Shaping a helical minibinder against a transcriptional repressor

Let's begin with the surface our binder covers, on a transcriptional repressor from Actinomycetota. One end carries a cluster of arginines. In the middle, glycines leave the face of a helix open to close packing, and at the other end lie threonines and accessible backbone.

The target sequence, which may be one domain of the protein: MAETSADTLIAGLRRAGFRITGARRGVCAVLAGAPGAHLTAAEIATRVTADTSTVYRTLEALERIGYVTHVHMGHGPGVYHVAPVHPHHHLVCESCGIAVDVPARALESAVASVTEPHGFIADATHFAIVGRCRTCAGGDR

The starting binder, a 73-residue design: MSRKEKLRKEYREKRKEWYKLEGKYSKIFKELKKYGGNPSKKDRKRFKKMFDKLDKENFKVEDEIKALREELQ

Modelled complex:
Amino acid sequence: MAETSADTLIAGLRRAGFRITGARRGVCAVLAGAPGAHLTAAEIATRVTADTSTVYRTLEALERIGYVTHVHMGHGPGVYHVAPVHPHHHLVCESCGIAVDVPARALESAVASVTEPHGFIADATHFAIVGRCRTCAGGDR
Amino acid sequence: MSRKEKLRKEYREKRKEWYKLEGKYSKIFKELKKYGGNPSKKDRKRFKKMFDKLDKENFKVEDEIKALREELQ
């Protein structure tokens, strides 16, 4: 599994013309140190000792240059993670918040079977499949 | 020593200074990591102050490097 390093994220911000503050270094370090983790801006702000507004601006910049993406977990705040090398769909548990990345091809035929008869081409990069993981769905029994 | 040779020497010295600043950032992050991602409000202010001071120093060095690079073109 290839991990995106903090240095890679920082270099990307520099190439895009951003100055690299300690707060921005911190955001990059948190994202790189938690590969696969989905973090809110508030959670990142706590870890980097920066204002939430500063964190949002850094995440927005990283997203603009393609290194980070965000997903809304049901009705809660958006969560951010390092953008995967390949497009992914997300499965989100609305109870515990776990987010599972699945390959785009795993849903390809199902999505096509719904969209093609309607003359529609889906953009699956900005939505998640929301439900409950097996633990949460079964654990209440 | 030619003007260009002087500028190249200054550039190399400023880049050494810049790399030392990277080490200072690394030290602060190592210290911050000891708090497990949830430092107190007082400690958050202390770290912010440390970063603000270092950012000011770092931006000055970066500006000097940029100016030297432009003169060397």
């Amino acid at each position: 599994m290839a991990e995106t390093s903090a240095d890679t994220l920082i270099a990307g911000l520099r190439r895009a013309g951003f100055r690299i503050t300690g707060a921005r270094r911190g955001v990059c370090a948190v994202l790189a140190g938690a590969p696969g983790a989905h973090l809110t801006a508030a959670e990142i702000a706590t870890r980097v000792t920066a204002d939430t507004s500063t964190v949002y601006r850094t995440l927005e910049a990283l997203e603009r240059i393609g290194y980070v993406t965000h997903v809304h977990m049901g009705h809660g705040p958006g969560v951010y993670h390092v953008a995967p090398v390949h497009p992914h769909h997300h499965l989100v548990c609305e109870s515990c918040g776990i987010a599972v990345d699945v390959p785009a091809r795993a849903l390809e035929s199902a999505v096509a079977s719904v969209t093609e008869p309607h003359g529609f081409i889906a953009d699956a990069t900005h939505f998640a499949i929301v439900g409950r993981c097996r633990t949460c769905a079964g654990g209440d029994r | 020593m030619s003007r260009k040779e002087k500028l190249r020497k200054e550039y190399r010295e400023k880049r050494k200074e810049w790399y030392k600043l990277e080490g200072k950032y690394s030290k602060i992050f190592k210290e911050l990591k000891k708090y497990g991602g949830n430092p107190s409000k007082k400690d958050r202010k202390r770290f912010k102050k440390m970063f603000d001071k270092l950012d000011k120093e770092n931006f000055k060095v970066e500006d000097e490097i940029k100016a030297l690079r432009e003169e060397l073109q």

Every structure here is computed, and each rise or fall in binding is a prediction that no measurement has checked.

The binder uses two helices joined by a loop. On the first, Trp18, Glu22, Tyr25 and Phe29 meet the target around Arg14 and Arg25. On the second, Phe51, Asp55 and Phe59 cover target Arg19 through Gly22, while Glu62 and Asp63 pair with that arginine. Each variant is made from, and compared with, the best design so far, which we'll call the template.

We start with R44H/F59Q, both in the second helix, and it ranks lower. In the template, Arg44 hydrogen-bonds to the backbone of target Thr46, and Phe59 lies across target Arg19, Ile20 and Thr21. The variant cannot be placed reliably, so we can only suspect that these contacts suffer.

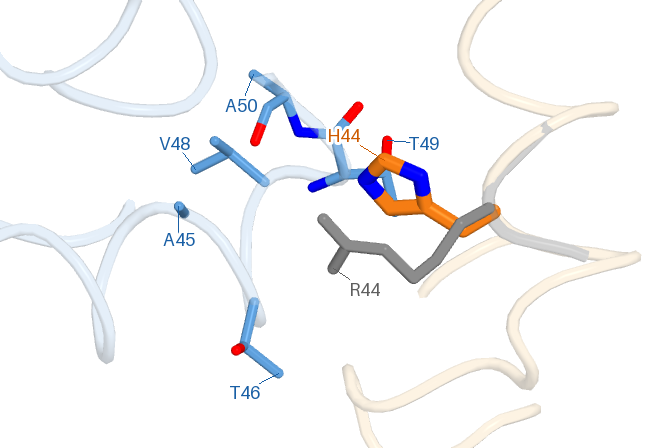
R44H overlaid on the template's pose near target Thr46 and Thr49, with the old side chain gray, the new one orange and target residues blue. In every panel, a dashed line is a polar contact in that particular model; the text goes by what most predictions agree on, which may be fewer bonds.

With L32M/R44K, predicted affinity increases. In the first helix, Leu32 rested on target Thr49, whereas methionine only grazes it and Arg47. Lys44 bonds to the target backbone at Ala45 as well as Thr46, and binder Phe51 picks up Thr49. Lysine's charged tip may suit those carbonyls, though we cannot separate the edits. Both enter the template.

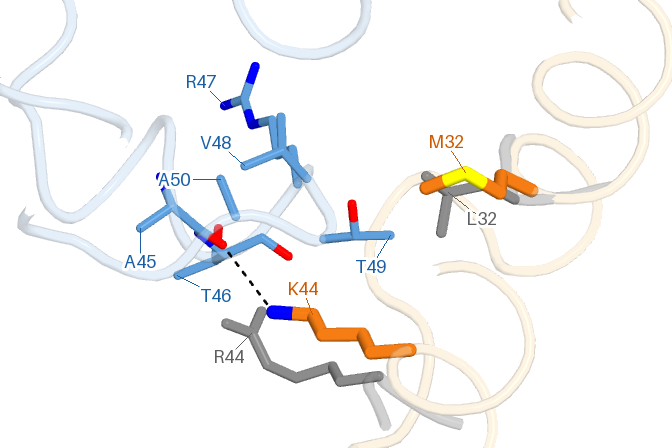
L32M and R44K beside target Ala45, Thr46, Arg47 and Thr49.

K44N/F59V comes out far behind in the prediction, without a dependable bound structure. Asparagine may be too short for lysine's backbone bonds, and valine offers much less packing surface than phenylalanine.

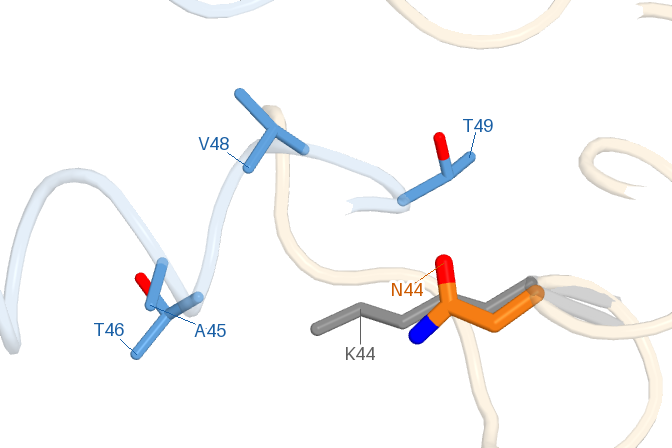
K44N overlaid on the template's pose near target Ala45 and Thr46.

Next, R15M/M32E/K66R ranks far lower, and its placement is uncertain. Binder Arg15 and Lys66 had no lasting hold on the target, and Met32 only brushed it. A charge at position 32 could be costly, but the contacts don't settle it.

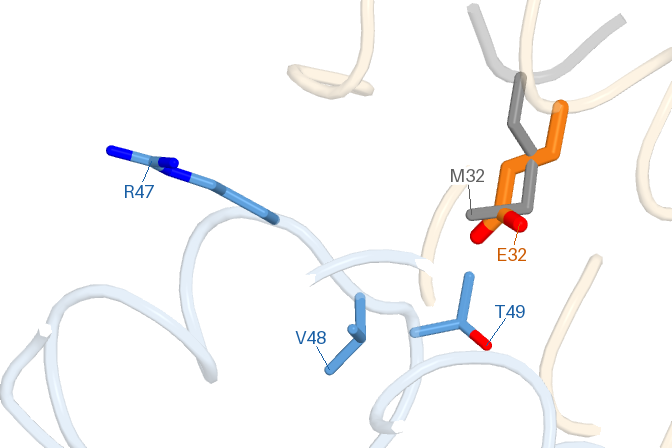
M32E near target Arg47, Val48 and Thr49.

For K44A/E62A, predicted affinity decreases sharply, again with no trustworthy pose. Alanine can supply neither Lys44's backbone bonds nor Glu62's salt bridge to target Arg19, so the second helix plausibly loses its grip in both places.

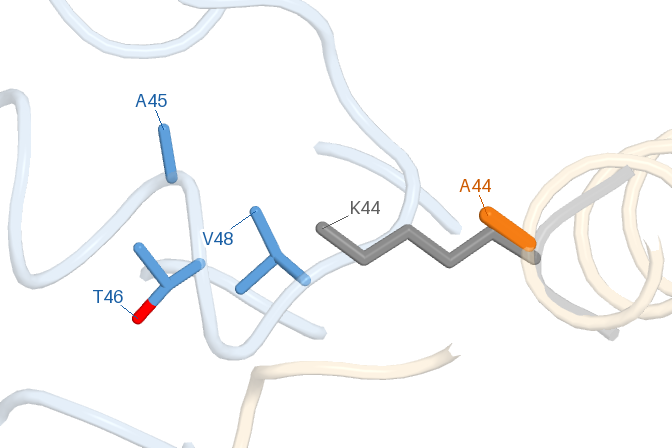
K44A overlaid on the template's pose near target Ala45, Thr46 and Val48.

E57K ranks about level. Neither side chain at this second-helix position engages the target steadily, and although binder Lys48 gains contact with target Thr49, the template stays.

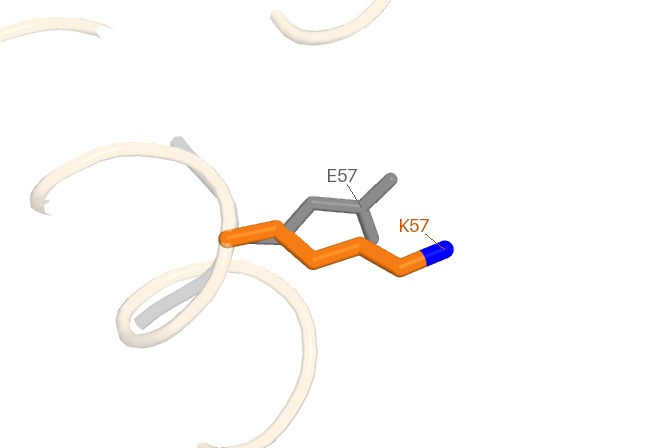
E57K, with no target residue near enough to draw.

Now F29L, in the first helix, comes out far ahead in the prediction. Phenylalanine lay against target Arg25 and Gly26, and leucine keeps only Arg25. Elsewhere, binder Pro39 reaches target Arg47, and binder Lys48 reaches Thr49. Perhaps removing a rigid ring lets the binder settle better against the target helix. This becomes our template.

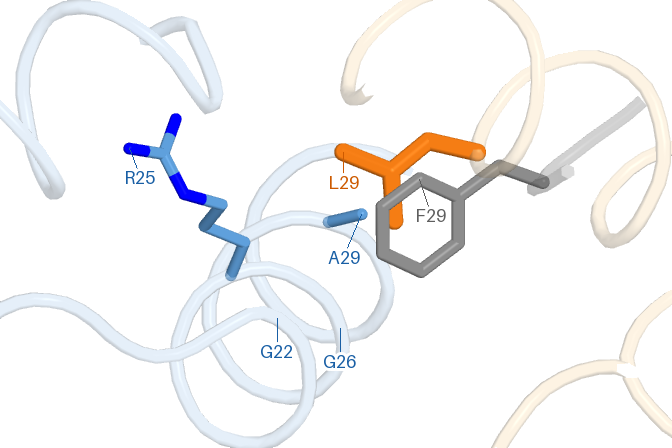
F29L facing target Arg25, Gly26 and Ala29.

L72M leaves predicted affinity essentially unchanged. Near the end of the second helix, neither residue makes steady contact with the target, and we keep leucine.

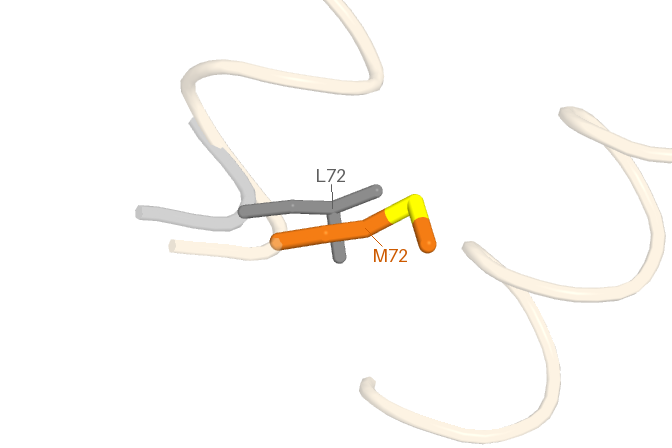
L72M, with no target residue close enough to show.

Y25W ranks far lower. Like tyrosine, tryptophan sits on target Gly22 and Arg25. Binder Phe51 gains target Ala23, but Lys44 loses the bonds it was making to the target backbone at Ala45 and Val48. The larger ring may shift the binder enough to disturb distant contacts.

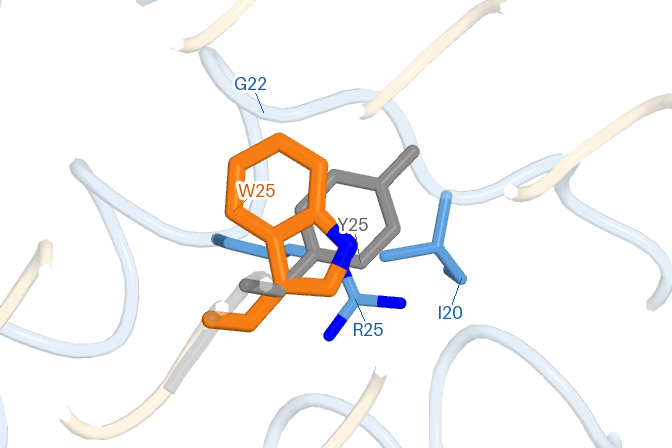
Y25W beside target Ile20, Gly22 and Arg25.

K33L/N38P/P39L ranks higher. Lys33 had no steady partner, while leucine meets target Ala29 and Val30, a natural nonpolar match. In the binder's loop, Pro38 rests on target Thr46, which asparagine only skimmed. Leu39 keeps proline's contact with target Arg47, adds Val48, and bonds backbone to backbone with Thr46. Binder Met32 also reaches target Gly26, although Lys44 gives up its bonds to Thr46 and Val48. The broader packing probably outweighs that loss, and all three edits go forward together.

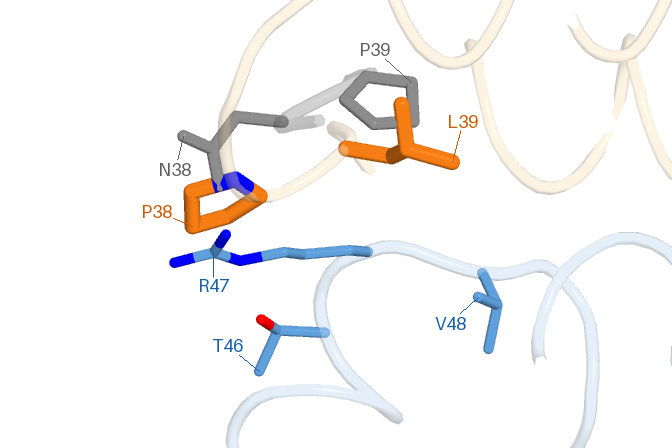
N38P and P39L against target Thr46, Arg47 and Val48.

With P38E/D55T/N58D, predicted affinity decreases. Glu38 still touches target Thr46, and Asp58 turns a glancing contact with target Arg25 into a salt bridge. Thr55 keeps the bond to target Gly22's backbone but loses Thr21. Binder Phe59 regains a backbone hydrogen bond to Arg19, while Tyr25 leaves Gly22. Lost packing, or a looser loop without proline, may cost more than the new bonds return.

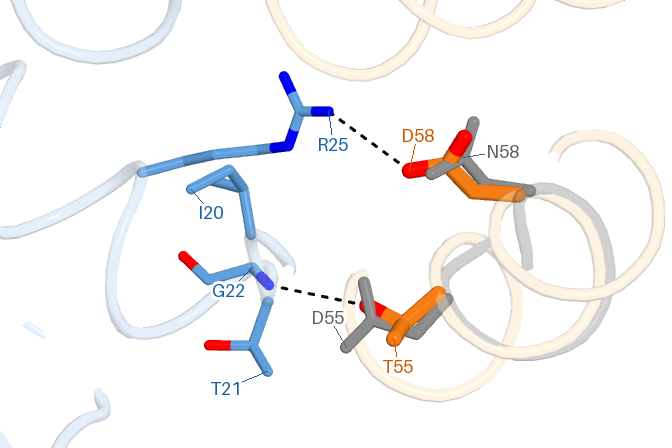
D55T and N58D near target Thr21, Gly22 and Arg25.

Y25Q/M32W falls far behind in the prediction. Trp32 keeps methionine's contacts with target Gly26 and Val48 and adds Thr49 and Arg47, including a bond to the latter's backbone. Yet Gln25 loses target Gly22, and binder Leu33 and Phe51 lose Val30 and Thr49, respectively. Either the missing tyrosine ring or crowding by tryptophan could be responsible.

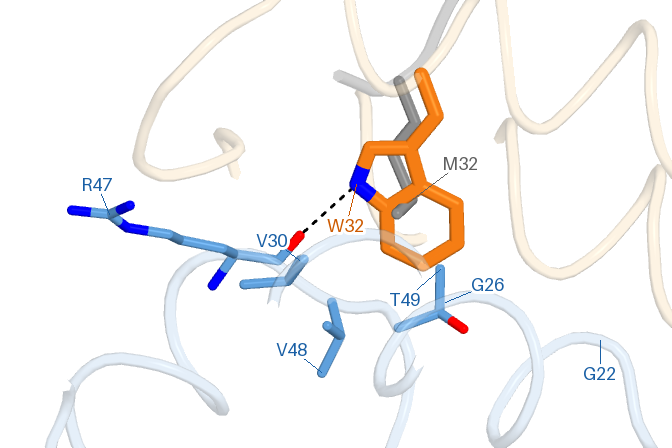
M32W among target Gly26, Arg47, Val48 and Thr49.

L29R comes out about even in the prediction. Arginine retains target Arg25, adds Ile10 and Ala29, and forms a salt bridge with Asp7. It also brings positive charge close to Arg25, which may cancel the gains. Leucine stays.

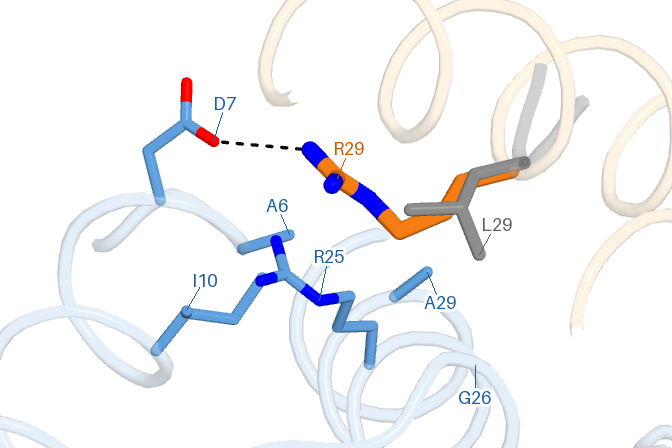
L29R near target Asp7, Ile10, Arg25 and Ala29.

L29F, restoring the original residue, ranks lower. The ring touches target Gly26 and Ala29 in addition to leucine's Arg25. More contact need not mean a better fit: this site seems to accept an aliphatic or flexible chain more readily than a rigid ring.

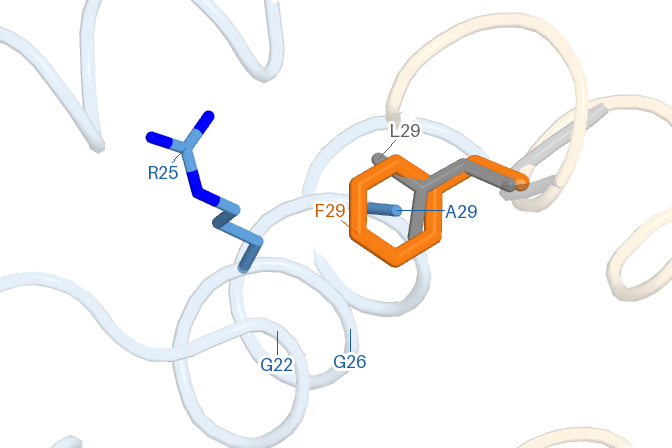
L29F beside target Arg25, Gly26 and Ala29, with the template overlaid on the variant's pose.

For Y25T, predicted affinity decreases. Threonine holds on to target Arg25 but not Gly22, and binder Met32 slips off Gly26. Taken with glutamine and tryptophan, this suggests that tyrosine is large enough to cover the glycine without displacing the binder.

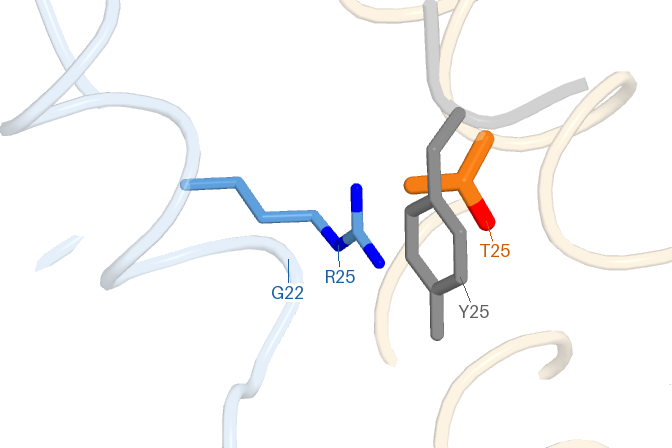
Y25T facing target Gly22 and Arg25.

F51N/D55S ranks far lower. Asn51 keeps target Gly22 but loses Thr49, while Ser55 loses Thr21 and the backbone bond to Gly22, which it now scarcely reaches. Binder Met32 and Leu33 also lose Gly26 and Val30, though Phe59 recovers its backbone bond to Arg19. The smaller side chains probably leave the middle of the interface underfilled.

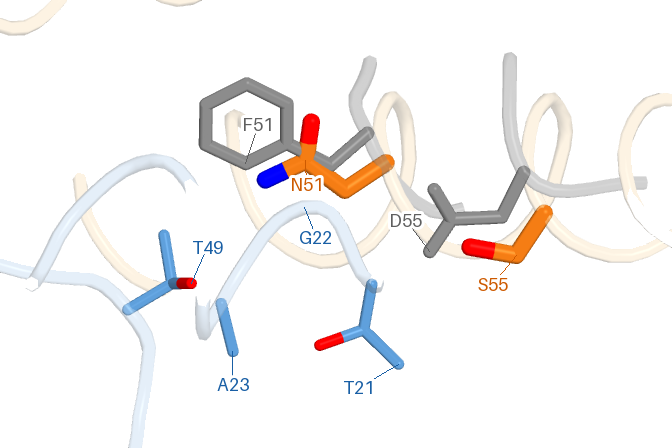
F51N and D55S near target Thr21, Gly22 and Thr49.

L33M ranks about the same as the template. Methionine covers target Ala29 and Val30 just as leucine does, so either nonpolar chain appears to serve, and leucine remains.

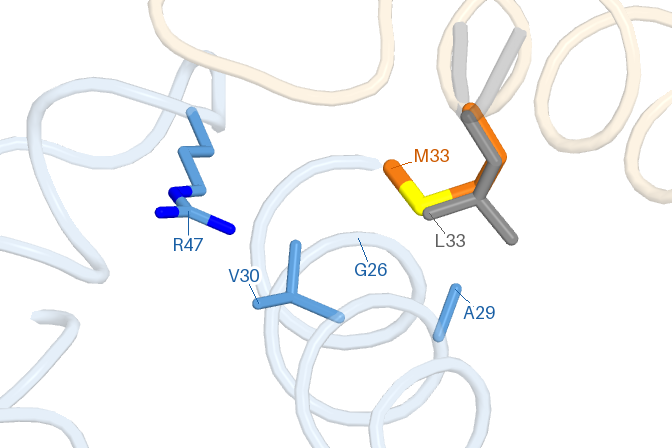
L33M against target Ala29 and Val30.

That leaves F29L/L32M/K33L/N38P/P39L/R44K as the best design overall. It ranks far higher than the start, with a confidently predicted interface.

Its sequence: MSRKEKLRKEYREKRKEWYKLEGKYSKILKEMLKYGGPLSKKDKKRFKKMFDKLDKENFKVEDEIKALREELQ

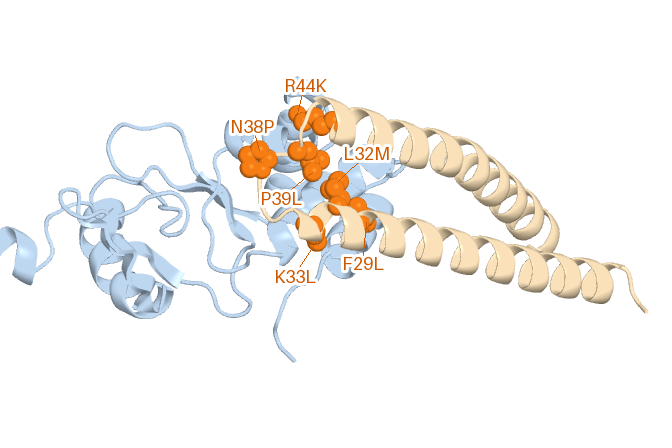
The final complex, with the target pale blue, the binder pale orange and side chains that differ from the start as orange spheres.

So what does this target want? Over its glycine-bearing helix, the predictions favor carefully sized side chains: tyrosine at binder position 25 and leucine at 29, where arginine is also tolerated. Single edits support those choices, as they do leucine or methionine at 33. Combined edits, which tell us less about any one residue, favor Met32, the Pro38 and Leu39 loop, and Lys44 reaching the target backbone. They also support keeping aromatic Phe51 and Phe59 and acidic Asp55 and Glu62. Binder Trp18, Glu22 and Asp63 engage the target's arginines too, but were never varied.

The predictions disfavor phenylalanine at 29, a larger ring or small polar residue at 25, and trimming the second helix's contact residues in pairs. Above all, they favor preserving the fit across the whole surface over adding a salt bridge or a bulky contact at its expense.